Side-chain swaps in a minibinder against Little elongation complex subunit 1-like

The target is Little elongation complex subunit 1-like from Lingula unguis, possibly a single domain of it: MQLGRDIIGHVRRTAAEDRENKQAILFEQQKALELLCVHEGWQWTNNTLIRELLWPVLQEWGAQQPPTPSSNMVVEFALRMMGLVSFHCPPEHASSAHEIMKTLYTFLKSAQQSGGVVSWSIQTAVFESLLYLAPFSPELVSTACNSWGKENKDRMTEGMLGKVKGFYQCYMNKCPVLTLPDFVKASL

The starting binder has 66 residues: MSEEEEEEYHNAIFNLVNILWDANSNGMTYDELSDEQKEKLKKAKKTLSKKRGDEFSEEIDDLFGL

This is the structural model for those sequences.
Amino acid sequence: MQLGRDIIGHVRRTAAEDRENKQAILFEQQKALELLCVHEGWQWTNNTLIRELLWPVLQEWGAQQPPTPSSNMVVEFALRMMGLVSFHCPPEHASSAHEIMKTLYTFLKSAQQSGGVVSWSIQTAVFESLLYLAPFSPELVSTACNSWGKENKDRMTEGMLGKVKGFYQCYMNKCPVLTLPDFVKASL
Amino acid sequence: MSEEEEEEYHNAIFNLVNILWDANSNGMTYDELSDEQKEKLKKAKKTLSKKRGDEFSEEIDDLFGL
């Protein structure tokens, strides 16, 4: 509890500072949380980190009119972490990972509908987290690729496009119902 | 886009995600949502569908098991 709270507190302070190297510091905090989740296990990760430390960040963001740049950076971190830490969800709790994916997908799709109200960095963080969680629902990931991905294909970095291609290379034969988007075909 | 429209979209995004989160966390179906939650859901779907029509609302209904 306390170490996780301290890490989130450091993320909040870093986001509020006027300094260089913020992204390097946030990456260190991401790695620290990932290690903490491995050590503490899924019940702590879900019940404490996600529900008590990360979700309140989104609630704070939701209450702002408008969100500040600092608040956008913190919510981006929180949404990315919700996805990344859910990767270790054990099979007997797979419904929890599915719930996280539905939340991330709903956020991403709603952001797509809003015409730029949600920053690009937040949208990409959420999309990449969905890709990372593909083992829990390749179908939902493919849906996101054919909707958000198709609309934003010209804004994708080579790295992001490579992750999308890797997803389809891994899952096309395992999940015959998946539809390969044209922008992935054109890149092969 | 006006500041008022941006605020409306921001609120719709958060309300939709928050209702989904609450329902999933408590194992609730649509019918088990409060009247306030149902109204916020309807309003959020309406706001977010203004530009892209019924496809979005159908996706949300599917996510909530409607």

Every structure and every effect on binding described here is a computational judgment drawn from a predicted interface, not a measurement.

Design 1 swaps Glu7 to Asp and Leu20 to Phe, both in the binder's first helix. The predicted effect is strongly negative. The shorter Asp no longer reaches target Gln65, while Phe keeps the contact with target Lys102 and adds Thr103. Binder Asn11 loses its hydrogen bond to target Gln65 and binder Phe14 leaves target Leu58, although new hydrogen bonds form to target Gln59 and Arg51. The helix may be shifting to accommodate the ring. The starting binder remains the running best.

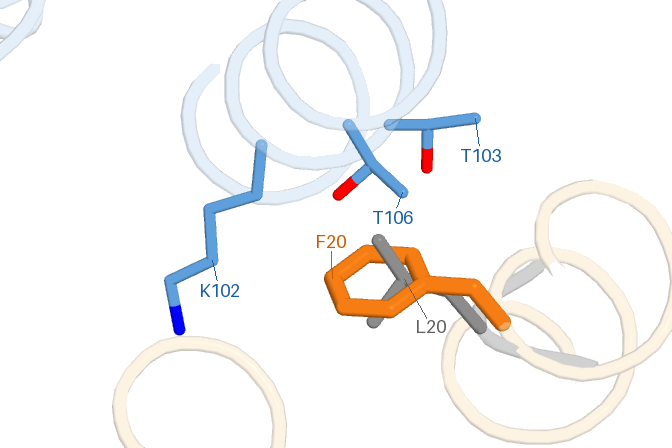
Binder Leu20 to Phe beside target Lys102, Thr103 and Thr106, with the old side chain gray, the new one orange and the target's residues blue. Throughout, dashed lines are the polar contacts of just the one model drawn; the discussion ignores those that don't recur across predictions.

Design 2 changes Val17 to Tyr in the binder's first helix and Phe56 to Thr in its third. The pair is predicted to be severely damaging, and the binder can no longer be placed reliably. Val17 sits among target Trp55, Thr106 and Phe107, where Tyr may be too large. Phe56 covers target Lys109, Ser110 and Gln113, a surface that Thr is probably too small to span.

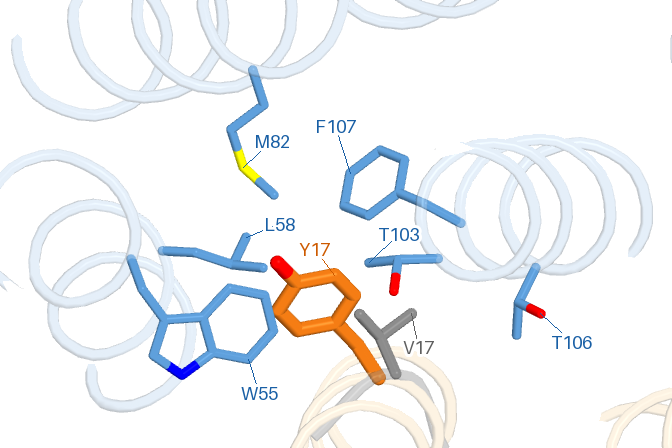
Binder Val17 to Tyr, overlaid on the earlier pose, near target Trp55, Thr106 and Phe107.

Design 3 combines Leu48 to Gln in the binder's second helix with Leu63 to Tyr in its third. Here the predicted effect is sharply negative, with no dependable binding arrangement. Leu48 originally lies against target Ser110 and Gln113, with a backbone hydrogen bond to the latter, and Leu63 rests against target Lys102 and Tyr105. Either added polarity or added bulk could disturb these contacts.

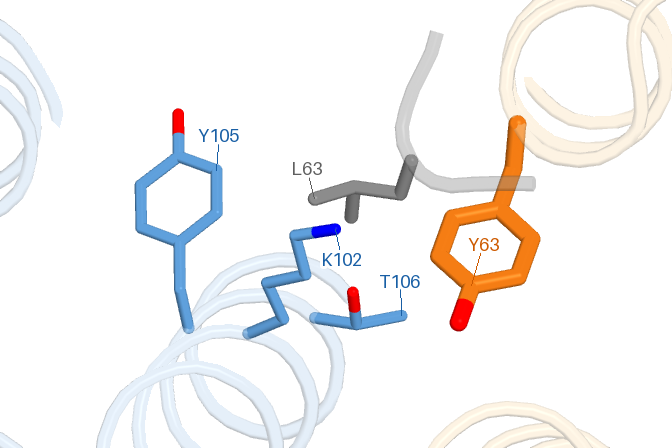
Binder Leu63 to Tyr near target Lys102, Tyr105 and Thr106.

In design 4, binder Val17 goes to Leu and Leu48 to His. These swaps are predicted to be highly damaging, and the complex is left uncertain. Leu is hydrophobic like Val but longer, so it may crowd target Trp55 and Phe107. His brings a polar ring beside target Ser110 and Gln113, however, and could equally be responsible.

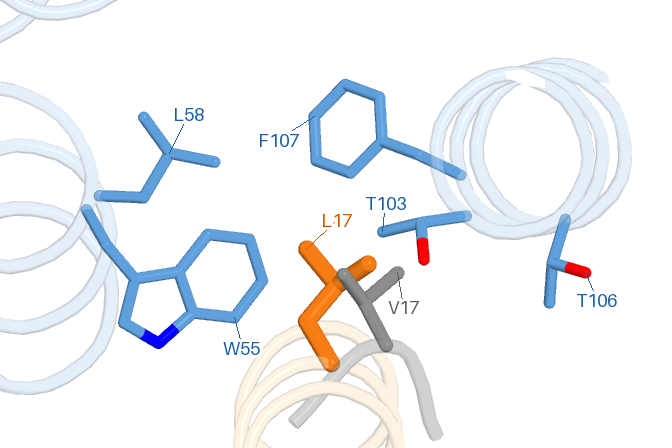
Binder Val17 to Leu among target Trp55, Leu58, Thr106 and Phe107.

Design 5 swaps Tyr9 to Leu in the binder's first helix and Glu59 to Lys in its third. The predicted effect is very negative, and no trustworthy pose emerges. Tyr9 normally touches target Ser114 and Val117. Glu59 forms a hydrogen bond with target Tyr105 and a salt bridge with target Lys109, so reversing its charge plausibly turns attraction into repulsion.

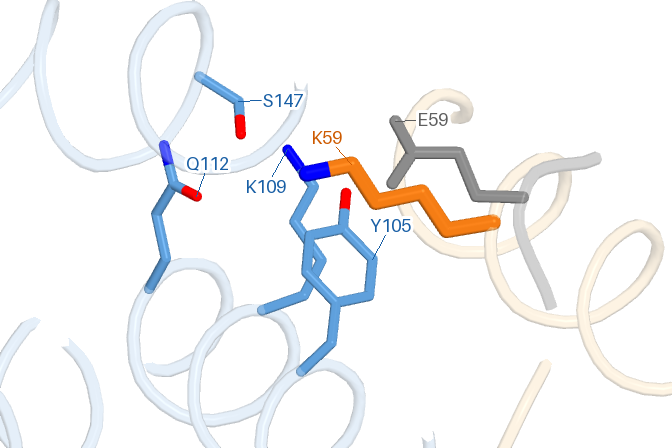
Binder Glu59 to Lys, overlaid on the earlier pose, near target Tyr105 and Lys109.

Design 6 changes binder Glu7 to Ala and Glu59 to Tyr. The combination is predicted to be advantageous. Ala only grazes target Gln65, where Glu made fuller contact, but it generally suits a helix. Tyr59 gives up the salt bridge, lies along target Tyr105, Thr106 and Lys109, and forms a hydrogen bond with Thr106. This broader fit may outweigh the lost charge pair and a few contacts lost elsewhere, though the swaps are not tested separately. Both carry forward in the new running best.

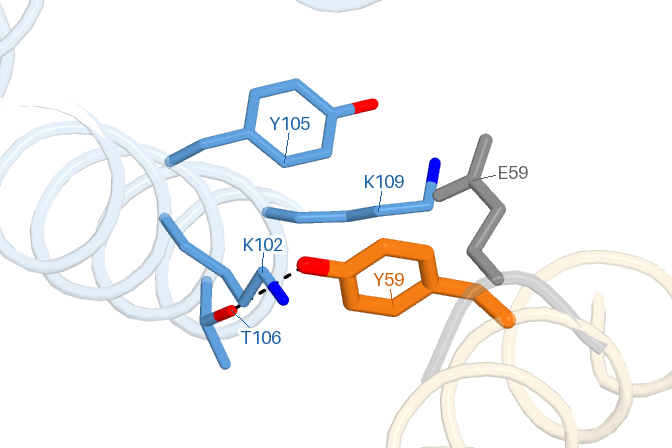
Binder Glu59 to Tyr beside target Tyr105, Thr106 and Lys109.

Design 7 takes Met1 to Gln at the binder's amino terminus and Leu16 to Lys in its first helix. The predicted effect is heavily negative, with the binder's position unresolved. In the running best, Met1 touches target Val117 and Leu16 touches target Thr106. Both swaps remove nonpolar side chains, and Lys may also put a charge where water cannot easily reach it.

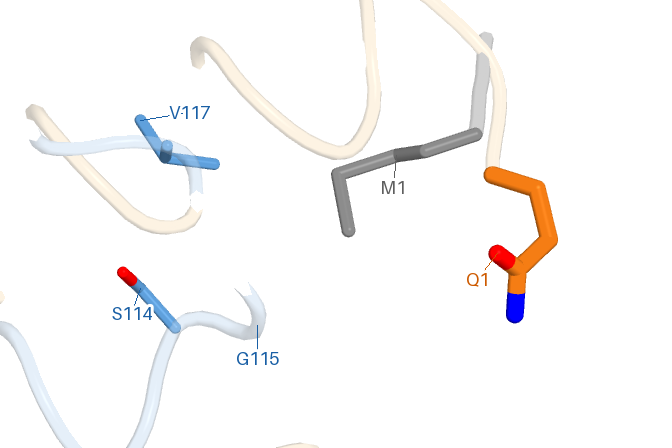
Binder Met1 to Gln, overlaid on the earlier pose, near target Ser114, Gly115 and Val117.

Design 8 pairs His10 to Ile, in the binder's first helix, with Leu63 to Tyr. It is predicted to be very damaging. His10 forms hydrogen bonds with the backbone of target Trp61, Gly62 and Gln64, where a helix runs into a loop. Ile fills the site, touching target Trp61, Gly62, Pro67 and Val117, but cannot supply those bonds, which probably matters. The neighboring bond from binder Asn11 to target Gln65 also disappears. Tyr63 simply keeps the contact with target Lys102.

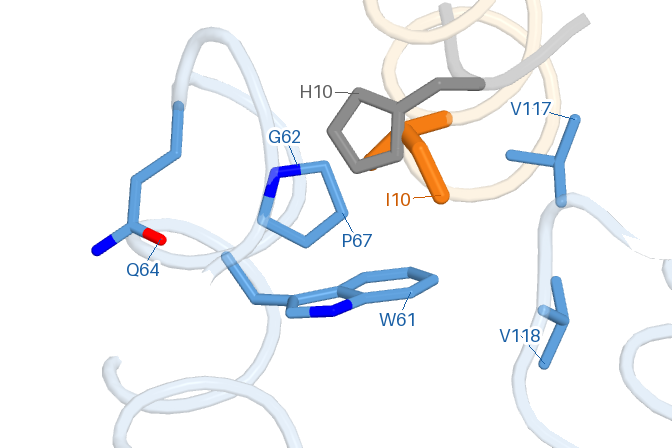
Binder His10 to Ile near target Trp61, Gly62, Gln64 and Pro67.

Design 9 swaps Asn24 to Val in the binder's first helix and Leu48 to Pro in its second. The predicted effect is strongly negative, and the model finds no convincing placement. Val removes a polar group beside target Glu99. Pro lacks an amide hydrogen and tends to break helices, so it may distort the backbone that bonds to target Gln113.

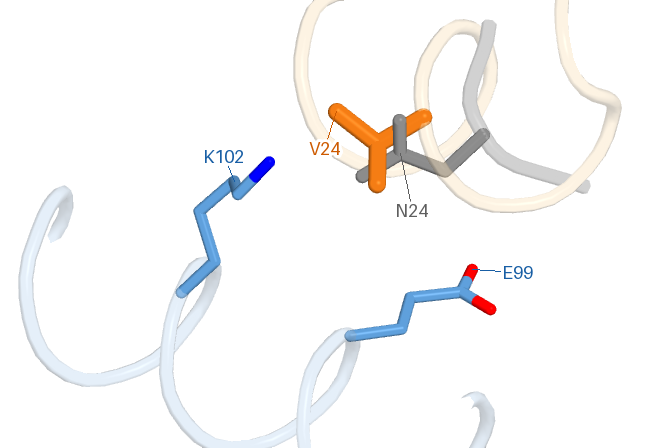
Binder Asn24 to Val, overlaid on the earlier pose, near target Glu99 and Lys102.

With Asn11 to Ser in the binder's first helix and Leu48 to Tyr, design 10 is predicted to be severely damaging. Its docking is unreliable. Ser may be too short to preserve the hydrogen bond to target Gln65, and Tyr may fit poorly beside target Gln113. Designs with Gln, His, Pro or Tyr at binder position 48 have all lost a clear pose, which suggests that Leu matters there, although each carries another swap.

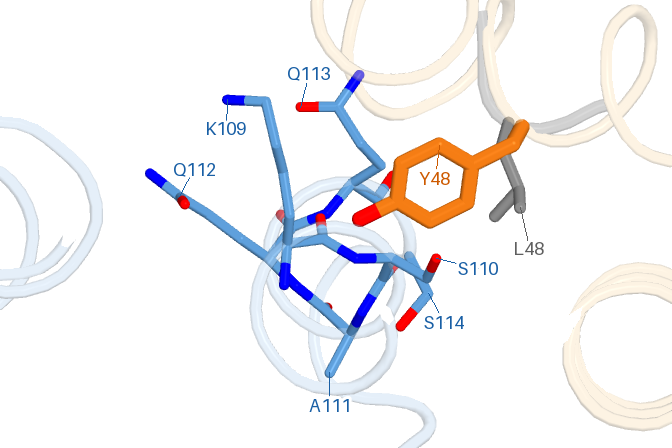
Binder Leu48 to Tyr, overlaid on the earlier pose, near target Ser110, Gln113 and Ser114.

Design 11 changes binder His10 to Trp and, in the third helix, Glu55 to Asp. The predicted effect is again very negative. Trp keeps backbone hydrogen bonds to target Gly62 and Gln64 and touches more of the loop, but loses the bond to Trp61. Binder Phe14 leaves target Leu58 and binder Val17 leaves target Thr106, as though the larger ring levers the helix away. Neither Glu nor Asp at binder position 55 contacts the target consistently.

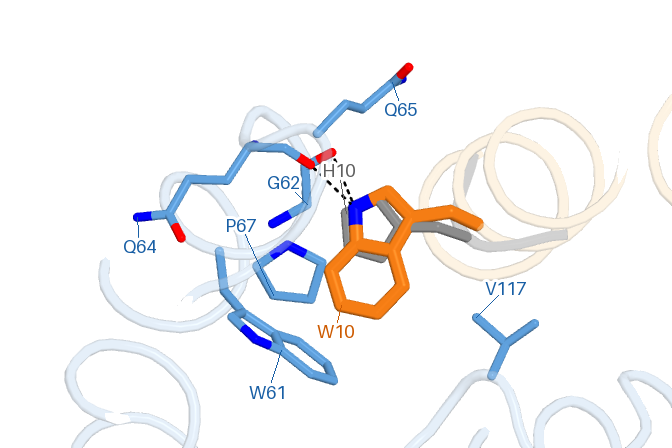
Binder His10 to Trp near target Trp61, Gly62, Gln64, Gln65 and Pro67.

Design 12 swaps Phe14 to Leu and Asn24 to His, both in the binder's first helix. Together they are predicted to be highly damaging. Phe spans target Leu58, Gln59 and Gly62, whereas Leu reaches only Gly62. His stays against target Glu99, as Asn did. Binder Val17, Leu20 and Trp21 also lose contacts, suggesting that the middle of the helix sits less snugly.

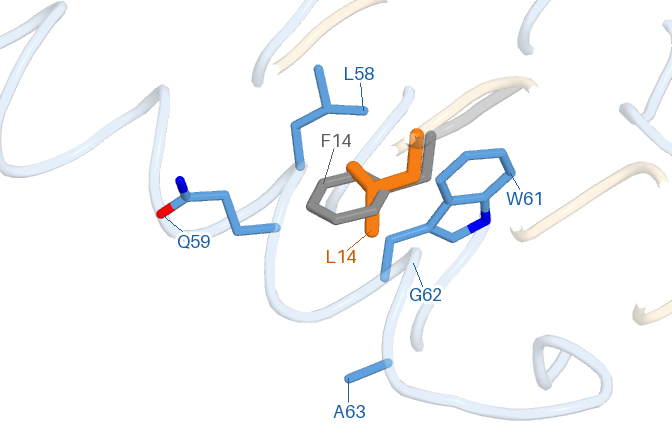
Binder Phe14 to Leu near target Leu58, Gln59 and Gly62.

Design 13 combines binder Met1 to Ala with Leu63 to Arg. The predicted effect is sharply negative, and the pose becomes doubtful. Ala shortens the side chain that touches target Val117. Arg replaces a nonpolar contact against target Lys102 with a like charge, a possible source of repulsion.

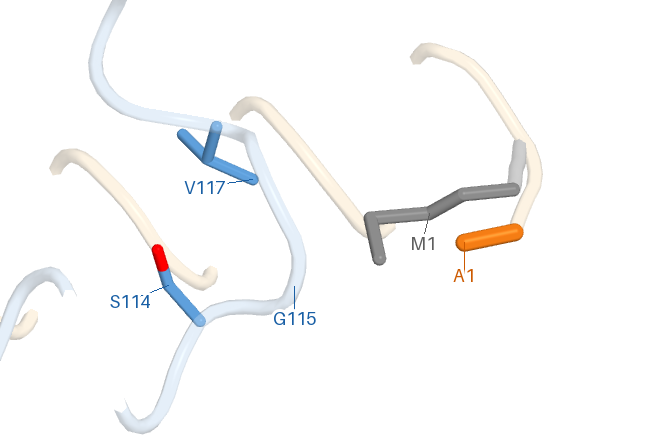
Binder Met1 to Ala, overlaid on the earlier pose, near target Ser114, Gly115 and Val117.

In design 14, binder Ala7 goes to Tyr and Leu20 to His. The pair is predicted to be damaging. Tyr restores fuller contact with target Gln65, but His only brushes target Lys102 and Thr103, where Leu rested against Lys102 and Thr106. Binder Leu63 also shifts from target Lys102 to Thr106. As with Phe earlier, a flat ring may suit position 20 less well than Leu does.

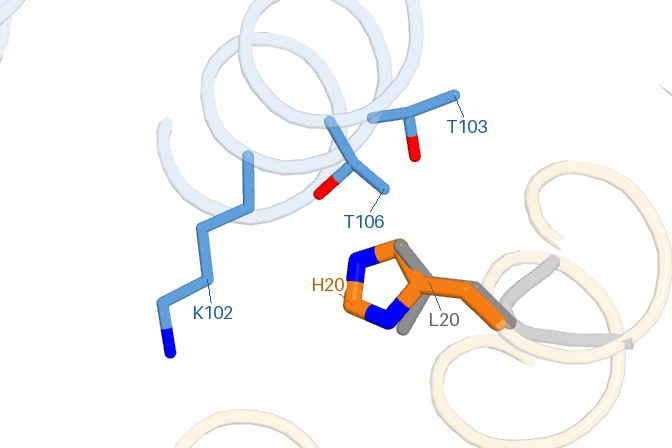
Binder Leu20 to His beside target Lys102, Thr103 and Thr106.

Design 15 changes Leu20 to Lys and Ser25 to Thr in the binder's first helix. Its predicted effect is heavily negative, leaving no credible arrangement of the complex. Lys puts a positive charge next to target Lys102 in place of a nonpolar contact. Thr retains a hydroxyl, but its extra methyl could disturb the hydrogen bond that Ser makes with target Arg51.

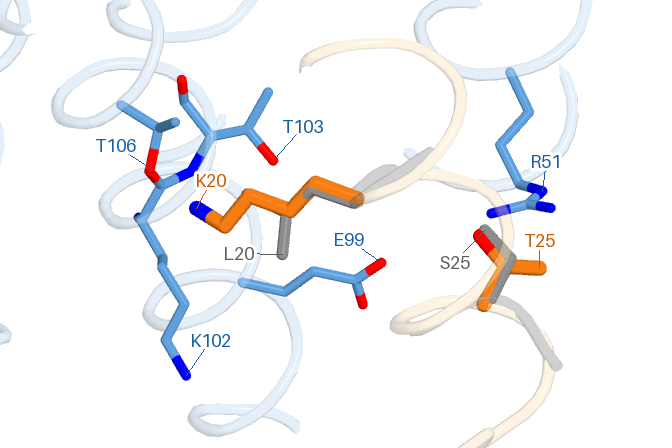
Binder Leu20 to Lys and Ser25 to Thr, overlaid on the earlier pose, near target Arg51, Lys102 and Thr106.

Design 16 swaps binder Asn24 to Gln and, in the second helix, Arg52 to Leu. The predicted effect is positive. Gln keeps the contact with target Glu99 and, with its longer reach, adds hydrogen bonds to that residue's backbone and to target Thr103. Leu52 trades a salt bridge with target Glu151 and a hydrogen bond to the Gln112 backbone for close contact with target Ser110, Gln112 and Gln113. Either swap could explain the gain. Binder Met1 and Leu48 lose their target contacts, so any need for Leu48 may lie in the binder's own fold. Both swaps join the running best.

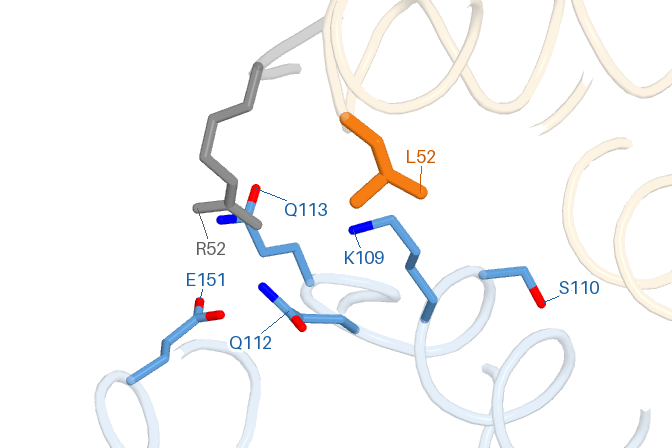
Binder Arg52 to Leu near target Ser110, Gln112, Gln113 and Glu151.

Design 17 takes binder Asn11 to Gln and Leu16 to Ile. These swaps are predicted to be tolerated, with essentially no change. Gln preserves the hydrogen bond to target Gln65, and Ile stays nonpolar while making lighter contact with target Thr106 and Ser110. Binder Tyr9 leaves target Ser114, and binder His10 loses its bond to target Gly62, at no apparent net cost. Neither swap is kept.

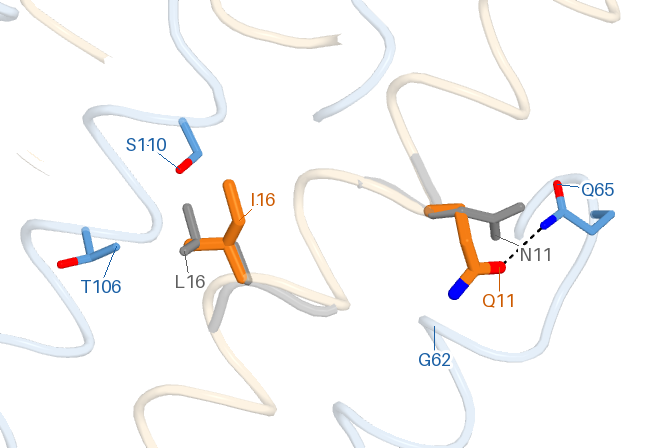
Binder Asn11 to Gln and Leu16 to Ile near target Gln65, Thr106 and Ser110.

Design 18 pairs binder Phe14 to Leu with Leu16 to Glu. It is predicted to be severely damaging, and the binder has no well-defined position. Leu14 probably again covers too little of target Leu58 and Gln59, while Glu introduces a charge beside target Thr106. Designs with either charge at binder position 16 fare badly and the one with Ile holds level, consistent with a nonpolar site.

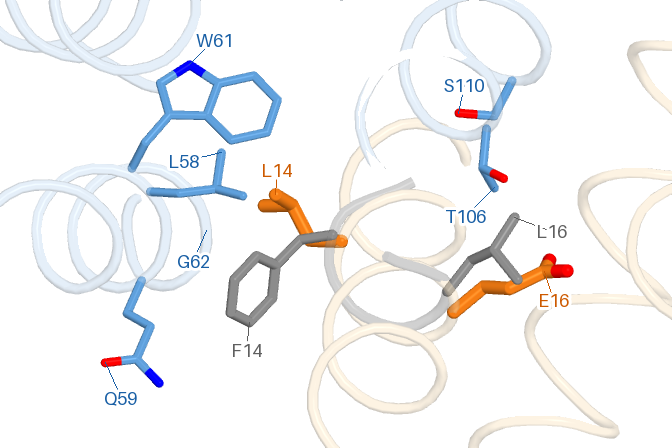
Binder Phe14 to Leu and Leu16 to Glu, overlaid on the earlier pose, near target Leu58, Gln59, Gly62 and Thr106.

The best overall is design 16, which carries Glu7 to Ala, Asn24 to Gln, Arg52 to Leu and Glu59 to Tyr. Its interface is modelled with confidence and is predicted to be far better than the starting one. Its sequence is: MSEEEEAEYHNAIFNLVNILWDAQSNGMTYDELSDEQKEKLKKAKKTLSKKLGDEFSEYIDDLFGL

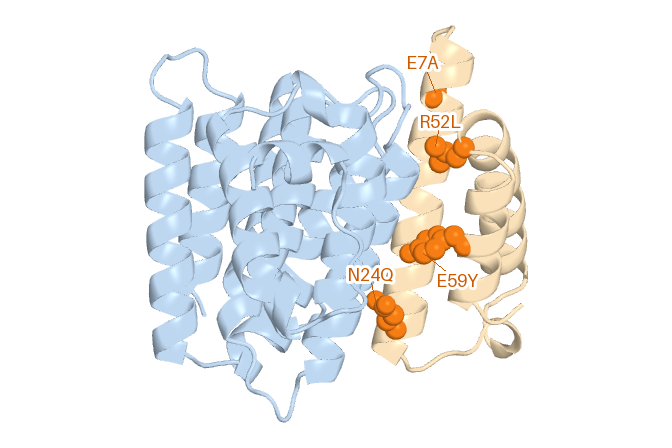
The whole final complex, with the target pale blue, the binder pale orange and the side chains that differ from the start as orange spheres.

The predictions favor a binder whose first helix lays a closely fitted nonpolar face against the target, though paired swaps make each individual preference an inference. That face has Phe14 over target Leu58 and Gly62, a small Val17 between target Trp55 and Phe107, Leu or Ile at 16, and Leu20 against target Lys102 and Thr106. Binder Ile13, against target Phe107, and Trp21, among target Ile50, Trp55, Met82 and Ile100, also carry the interface but are never varied. Polar side chains secure the ends: His10 bonds to the target backbone around Trp61 to Gln64, an amide at 11 reaches target Gln65, and Gln24 reaches target Glu99 and Thr103.

On the binder's other helices, the predictions favor keeping Leu48 and covering the target from Lys102 to Gln113 with Leu52, Phe56, Tyr59 and Leu63, even at the expense of salt bridges. They argue against extra bulk at binder positions 10, 17 and 20, a smaller side chain at 14, any charge at 16, and positive charges facing target Lys102 or Lys109.